# Tuning a minibinder for a Paenibacillus isochorismatase-like protein

The target is an isochorismatase-like domain-containing protein from Paenibacillus.

Target sequence: MVALVRVSSKDLKDIPNPKLDSPAPPLNLPEGWDQILPEMQVTETDHIITKKQWGAFYGTELDLQLRRRGINTIVLCGIATELGVDTTAREAFMHGYQLILAIDAMTGFTQTGHDYVKNFIFPRIGRIRTTQEIISALAEPSNE

Starting binder: MKNPALLGPDDPLPKQFLRVVLFGASDAEIDEVYDERKAEAKFMGGEAPPREEMMRNHRKQFENALALKQAVKAHDARQ

The two are predicted to dock like this:
Amino acid sequence: MVALVRVSSKDLKDIPNPKLDSPAPPLNLPEGWDQILPEMQVTETDHIITKKQWGAFYGTELDLQLRRRGINTIVLCGIATELGVDTTAREAFMHGYQLILAIDAMTGFTQTGHDYVKNFIFPRIGRIRTTQEIISALAEPSNE
Amino acid sequence: MKNPALLGPDDPLPKQFLRVVLFGASDAEIDEVYDERKAEAKFMGGEAPPREEMMRNHRKQFENALALKQAVKAHDARQ
């Protein structure tokens, strides 16, 4: 199963709007900001998850879909490492999923934030792998 | 202290259970919103990489995410 996770909102009223000590930078939403790129080659068998905040599980069908399919292990990638990916990884950990963290299929806003998550968070909640390591493992025959 | 067996690169991947990909953004999208992302990085108390590096990082992320998706689908087709 492939799940493609995106943020989308019709009126931005279902997105968190916390009061902060300093004003957040303005939100610029260019045309197509919530569309999955055509280059991702979306098919009918792909499962599209729409989230309204950083975590891919909170308020979505992701956990239901994974459990109904008997899935217990997640290969996780995406953007931004320090926000949506880290939050999703911690949610998956709290739900009891095994995590394979495709570290070279992630990027964040800052190298410092990316390295914090990679070095301090991910080792506590999953297995860190490269894309090639994961692809090679998926290509191996079962129980040769 | 972390258990090396839980974090080791030699740990086998379960063939039947690899199943979530978050999507990325294109080079053109990152170029368009770079100044906003630089402002977000500063708000987070960090520093964004230079524009060209941010674009390269997102391109690498996207290419790897697509490769993972294709590998999972090829694996599922063999099951």
């Amino acid at each position: 199963m492939v799940a493609l996770v995106r943020v989308s909102s019709k009126d931005l009223k279902d997105i968190p709007n916390p009061k902060l000590d300093s004003p957040a930078p303005p939100l610029n939403l260019p045309e197509g900001w919530d569309q999955i790129l055509p280059e991702m080659q979306v098919t009918e068998t792909d499962h599209i998850i729409t989230k309204k905040q950083w975590g891919a599980f909170y308020g979505t069908e992701l956990d239901l879909q994974l459990r109904r399919r008997g899935i217990n292990t997640i290969v996780l990638c995406g953007i931004a490492t320090e926000l949506g990916v880290d939050t999703t990884a911690r949610e998956a950990f709290m739900h009891g999923y095994q995590l394979i963290l495709a570290i070279d299929a992630m990027t964040g806003f800052t190298q410092t934030g990316h390295d914090y998550v990679k070095n301090f968070i991910f080792p506590r909640i999953g297995r860190i792998r490269t894309t090639q390591e994961i692809i090679s493992a998926l290509a191996e025959p079962s129980n040769e | 202290m972390k258990n090396p067996a839980l974090l080791g690169p030699d740990d086998p991947l379960p063939k039947q259970f690899l199943r979530v990909v978050l999507f990325g953004a294109s080079d053109a999208e990152i170029d368009e919103v770079y100044d906003e992302r630089k402002a977000e990085a500063k708000f987070m108390g960090g520093e964004a990489p230079p524009r060209e590096e941010m674009m390269r990082n997102h391109r690498k992320q996207f290419e790897n995410a697509l490769a993972l998706k294709q590998a999972v689908k090829a694996h599922d087709a063999r099951q």

Every structure and binding outcome here is computed, not measured.

## Trial 1: P9E, L22R

Would I regret ordering the binder with P9E and L22R?

Prediction: Not really; binding is unchanged. L22 lies against target V5, G78 and V85, whereas R22 only grazes target W33 in a shifted pose. E9 finds no steady partner. The contacts don't explain the tie, and the starting design remains the parent sequence.

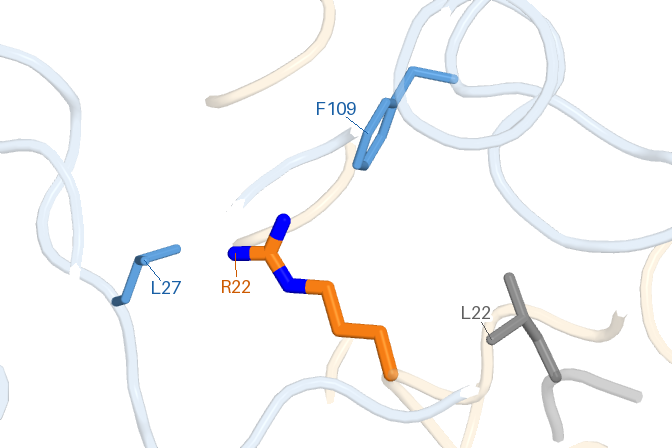
L22R near target L27 and F109, with the old binder overlaid on the new pose (old side chain gray, new orange, target blue). These views use one predicted model apiece and draw its polar contacts as dashes; the text goes by what most predictions agree on, which may be fewer bonds.

## Trial 2: K2N, L18Y

True or false: K2N with L18Y would outperform the parent sequence.

Prediction: False, they would tie. Binder position 2 has no stable contact either way. In helix 1, L18 rests on target V75, which Y18 merely brushes. Neither change is kept.

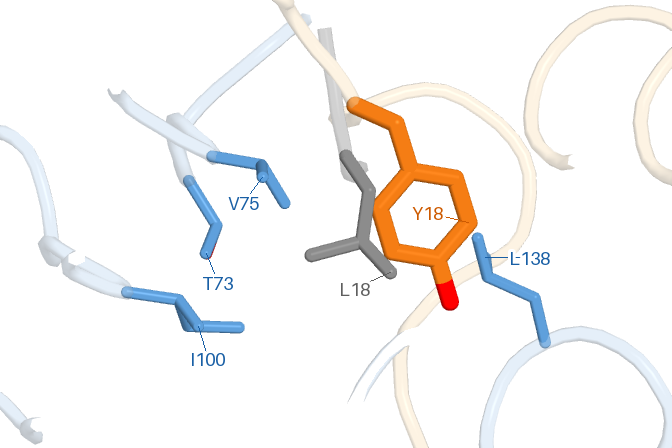
L18Y with target T73, V75, I100 and L138.

## Trial 3: L7I, Q61M

Do L7I and Q61M give better affinity than the parent sequence has?

Prediction: Yes, better affinity. The pose shifts. L7 hardly reaches the target, but I7 nestles among target L62, L66, I74 and L76, with backbone hydrogen bonds to V75 and C77. M61 keeps Q61's neighbors but loses its hydrogen bond to target A105.

Isoleucine favors strands and may help this segment pair with the target, though the changes aren't tested separately. Both enter the parent sequence.

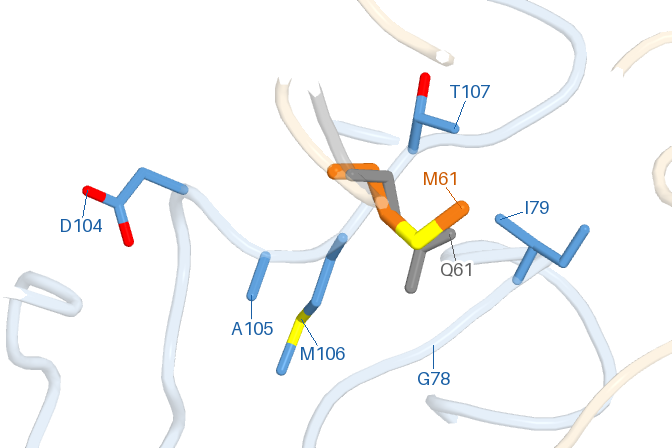
Q61M with target G78, I79 and D104 through T107.

## Trial 4: F62Y, N64Y, K69Y

Would I regret ordering F62Y, N64Y and K69Y, all in helix 3?

Prediction: Probably; binding gets much worse. Y62 stays beside target E39 and M40, but Y64 lacks N64's hydrogen bond to target D104, and Y69 replaces K69's salt bridge to target D46 with a hydrogen bond. Added bulk and lost polar pairing may explain why the binder docks differently. The changes are dropped.

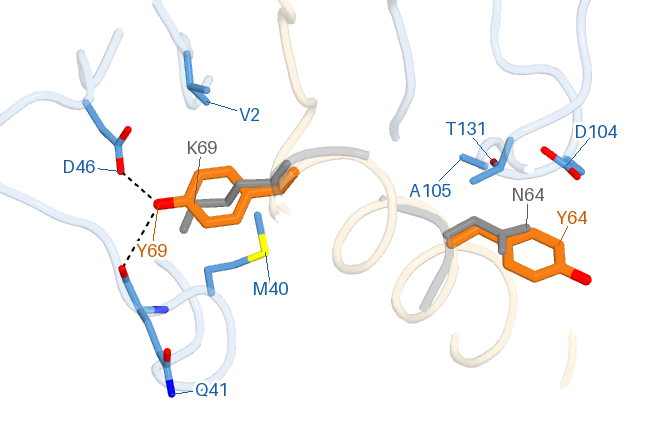
K69Y and N64Y with target M40, Q41, D46, D104 and A105.

## Trial 5: A5V, E40R, E47Q

True or false: A5V, E40R and E47Q together would beat the parent sequence.

Prediction: False, it's a draw. V5 preserves the strand's backbone bonds and adds contact with target M1, L66 and I74. R40 keeps target F109 but loses P25, while binder position 47 stays peripheral. None carries forward.

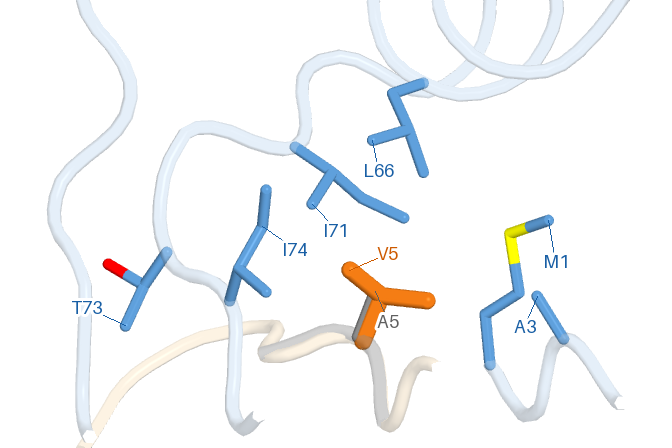
A5V with target M1, L66, I71 and I74.

## Trial 6: Q16E, A48K

Do Q16E and A48K raise affinity?

Prediction: No, affinity is far poorer. Q16 touches target P30 and hydrogen-bonds to the backbone of target N28. Glutamate lacks that amide donor, and E16 loses both contacts as the pose shifts. K48, like A48, only skims target F109. The lost bond may matter, but blame can't be assigned. Both are discarded.

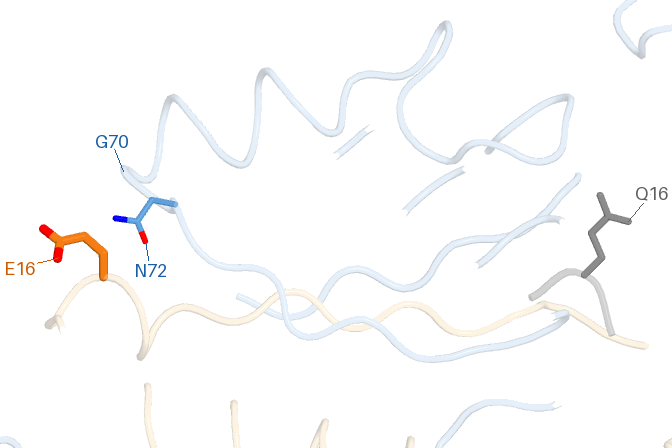
Q16E near target G70 and N72, with the old binder overlaid on the new pose.

## Trial 7: F23L, L66Y

Are F23L and L66Y changes I'd regret ordering?

Prediction: No, they improve binding. Y66 retains L66's contacts with target M40 and Q41 and adds a hydrogen bond to Q41, while L23 touches target E39 less than F23 does. Tyrosine's ring and hydroxyl plausibly suit this partly greasy, partly polar patch, though either change could be responsible. Both join the parent sequence.

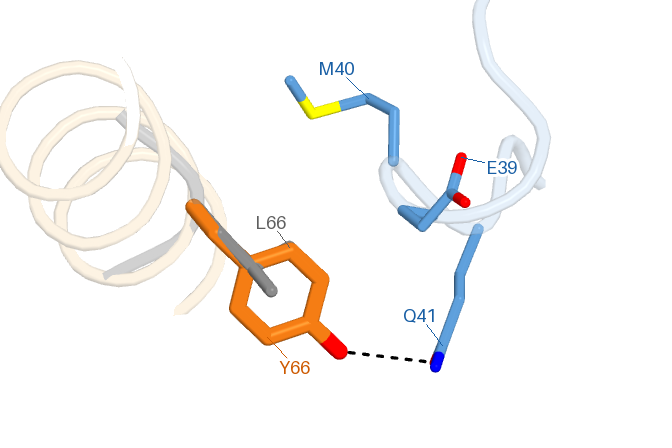
L66Y with target E39, M40 and Q41.

## Trial 8: E36H, L68F, A71Y

True or false: E36H, L68F and A71Y would outperform the parent sequence.

Prediction: False, they would badly underperform. H36 loses E36's hydrogen bond to target N28. F68 leaves target T131, and both it and Y71 spread over target I135 and L138. The rings may crowd the helix these residues belong to. All are rejected.

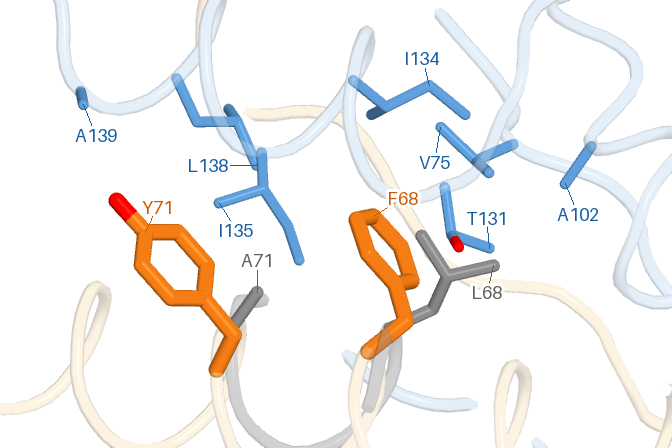
L68F and A71Y with target T131, I134, I135 and L138.

## Trial 9: P12L, L22N, K60Q

Do P12L, L22N and K60Q give better affinity?

Prediction: No, poorer affinity. P12 sits against target V7 and W33, but L12 only grazes V7. N22 loosens L22's contact with target E39, and binder position 60 stays marginal. The binder's strand also loses a backbone bond to target V5, which may contribute. The parent sequence stands.

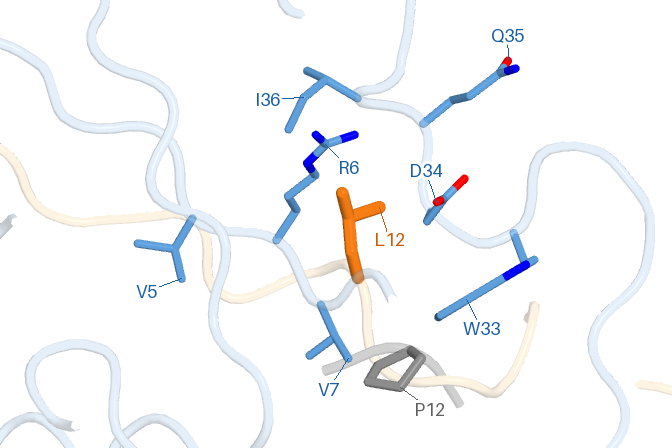
P12L with target V5, R6, V7 and W33.

## Trial 10: D11T, L18G, L68F

Would I regret ordering D11T, L18G and L68F?

Prediction: Probably; binding falls sharply. The pose changes, and neutral T11 loses D11's salt bridge to target K51 and hydrogen bonds to the backbone of target I79, A80 and G84. G18 gives up L18's hold on target L37 and I79, and F68 again leaves target T131. Any of these could hurt, and none is kept.

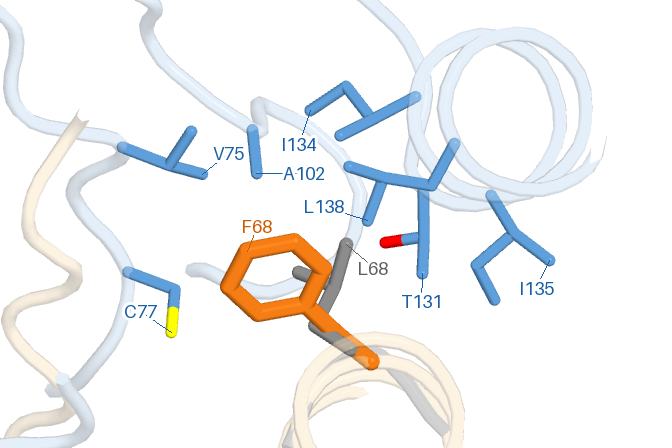
L68F with target V75, T131, I134 and L138.

## Trial 11: P9I, D10F, R37M

True or false: P9I, D10F and R37M would surpass the parent sequence.

Prediction: True, they would surpass it. Unlike proline, I9 has a backbone NH, and it gains a hydrogen bond to target C77 while its side chain adds target V5 and T88. F10 trades D10's contact with target R6 for M40. M37 settles against target F109, which R37 scarcely reaches.

Fuller strand pairing and more hydrophobic burial are likely reasons. The whole set enters the parent sequence.

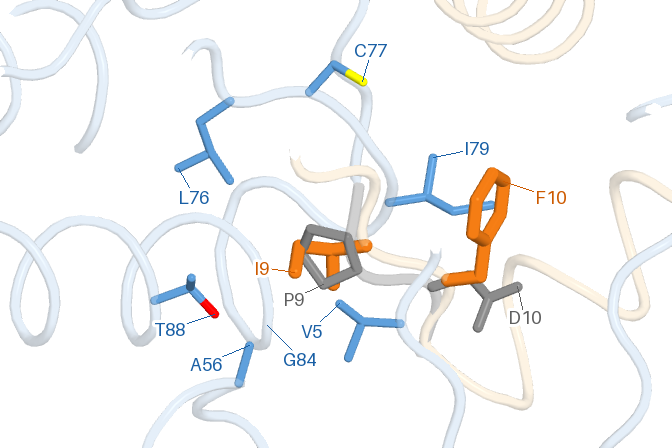
P9I and D10F with target V5, L76, C77, I79, G84 and T88.

## Trial 12: L22W, A48R, R78E

Do L22W, A48R and R78E strengthen affinity?

Prediction: No, affinity is much weaker. R48 gains hydrogen bonds to the backbone of target G108 and F109. However, W22 loses L22's contact with target E39, and E78 loses R78's hydrogen bond to the backbone of target L138. The losses may outweigh the gain, and the set is dropped.

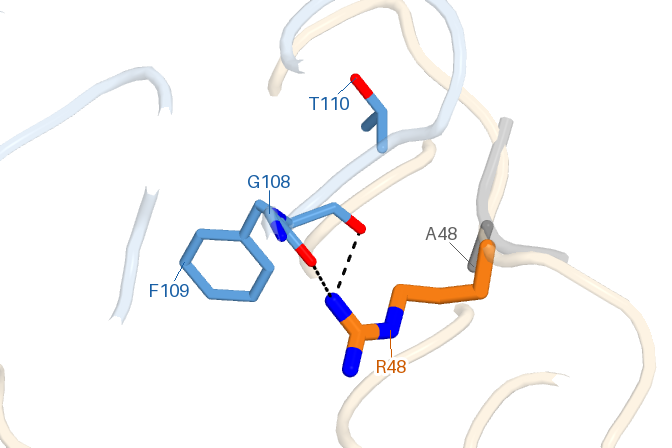
A48R with target G108, F109 and T110.

## Trial 13: L6I, L13V

Would I regret ordering L6I and L13V?

Prediction: Not really; binding holds steady. I6 reproduces L6's backbone bonds and its contacts with target V2, V75 and C77. The shorter V13 pulls back from target F109 at no evident cost. Neither is adopted.

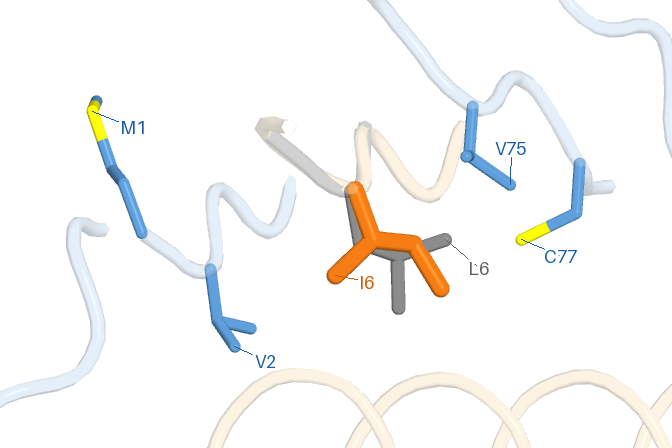
L6I with target M1, V2, V75 and C77.

## Trial 14: Q16W, F43Y

True or false: Q16W with F43Y would outdo the parent sequence.

Prediction: False, the two would tie. W16 keeps target P30 and adds W33. Y43 stays along target S22 through P25, gaining a hydrogen bond to the S22 backbone but losing L20. These spots seem to tolerate large rings, but the parent sequence stays.

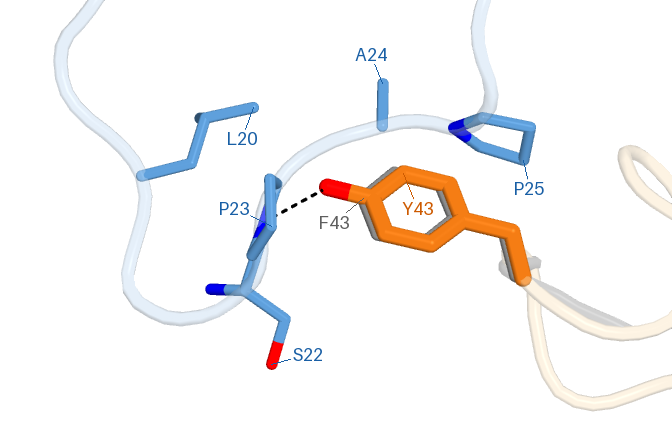
F43Y with target L20 and S22 through P25.

## Trial 15: P4V, G8I, A39E

Do P4V, G8I and A39E improve affinity?

Prediction: No, it is about equal. I8 keeps G8's backbone bonds and adds contact with target L4 and C77. V4 loses target L138, and E39, like A39, meets target P25 from binder helix 2. The small gain and loss may cancel, and nothing carries forward.

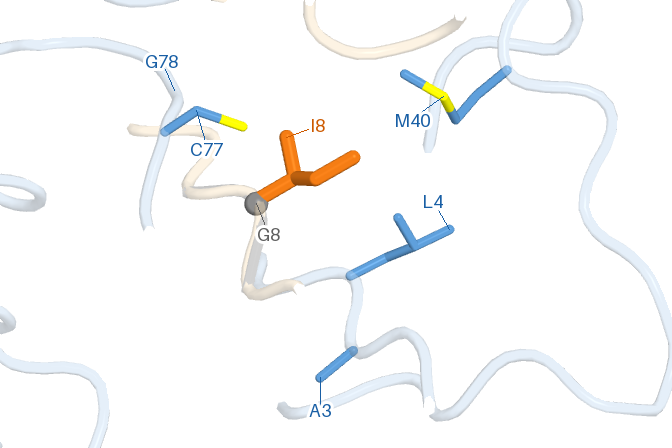
G8I with target A3, L4, M40 and C77.

## Trial 16: P12I, A41V, M44F

Would I regret ordering P12I, A41V and M44F?

Prediction: Not really; binding is about the same. I12 keeps target V7 and W33 and adds L27, so proline seems dispensable here. V41 adds target T110, but F44 largely abandons M44's contacts with target E82, L83 and F109. The set is left out.

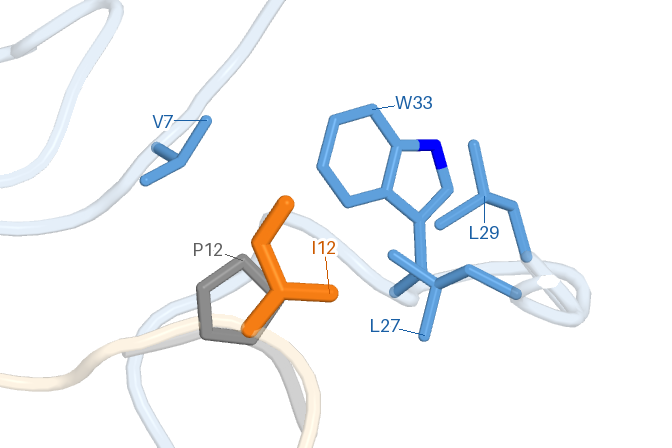
P12I with target V7, L27, L29 and W33.

## Trial 17: N3E, E40A

True or false: N3E with E40A would beat the parent sequence.

Prediction: False, they would finish level. E3 loses N3's hydrogen bond to the backbone of target R69. A40 still meets target F109, suggesting that E40's charge matters little. Neither is kept.

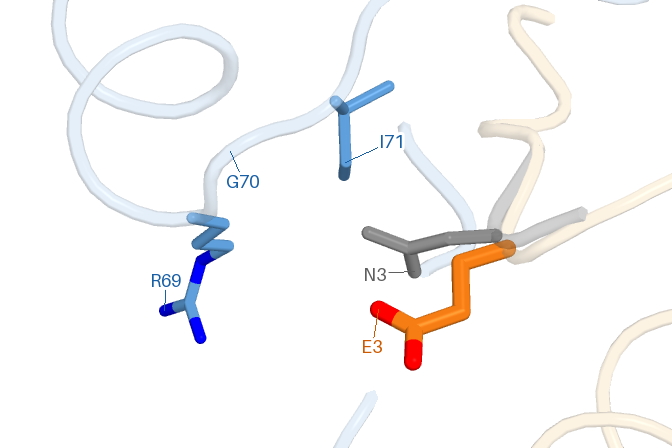
N3E with target R69, G70 and I71.

## Trial 18: E40L, L68A, V72G

Do E40L, L68A and V72G give better affinity?

Prediction: No, about equal affinity. L40 also rests on target F109. A68 gives up most of L68's contact with target V75, T131 and I134, and G72 loses target V2. The contacts don't explain why this costs so little. The parent sequence is retained.

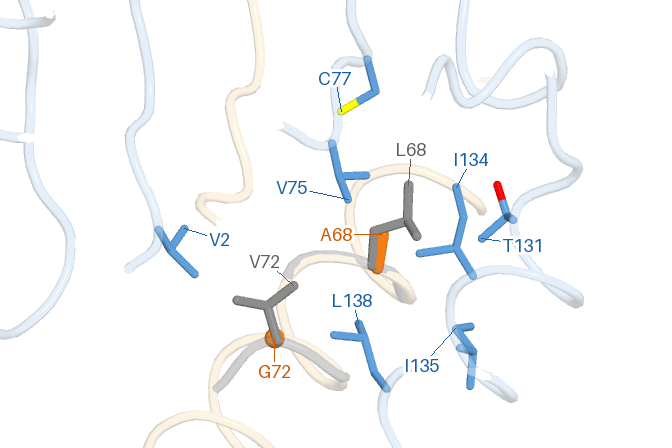
L68A and V72G with target V2, V75, T131 and I134.

## What this target wants

The best design comes from trial 11 and is predicted to bind far better than the start, with a confidently modelled interface. It carries L7I, P9I, D10F, F23L, R37M, Q61M and L66Y.

Final sequence: MKNPALIGIFDPLPKQFLRVVLLGASDAEIDEVYDEMKAEAKFMGGEAPPREEMMRNHRKMFENAYALKQAVKAHDARQ

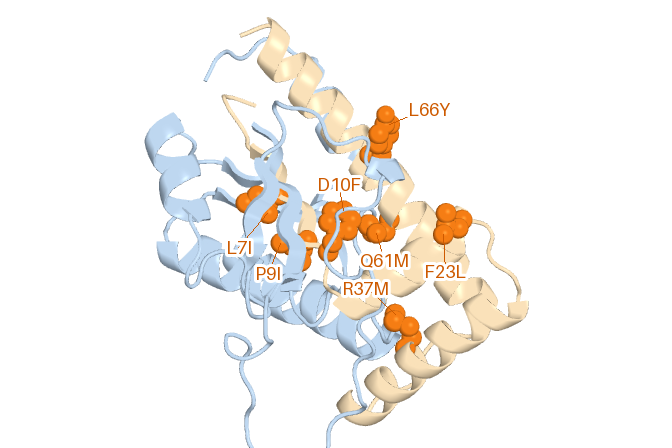
The final complex, with the target pale blue, the binder pale orange and changed side chains as orange spheres.

The predictions favor a hydrophobic strand at binder positions 5 to 10, paired through its backbone with target M1 to V5 on one side and T73 to I79 on the other. Isoleucine suits positions 7 and 9, and phenylalanine suits 10. Beyond the strand, they favor methionine at 37 against target F109, methionine at 61 beside target I79 and M106, and tyrosine at 66 by target M40 and Q41.

Polar anchors look worth keeping: binder D11 with target K51, binder K69 and K73 with target D46, and binder N64 and R78 with the target's backbone. Binder position 40 is permissive.

The predictions discourage added aromatic bulk at binder positions 64, 68, 69 and 71, positive charge at 48, glutamate at 16, glycine at 18, and asparagine or tryptophan at 22. Each appears only alongside other changes, so these cautions are inferences.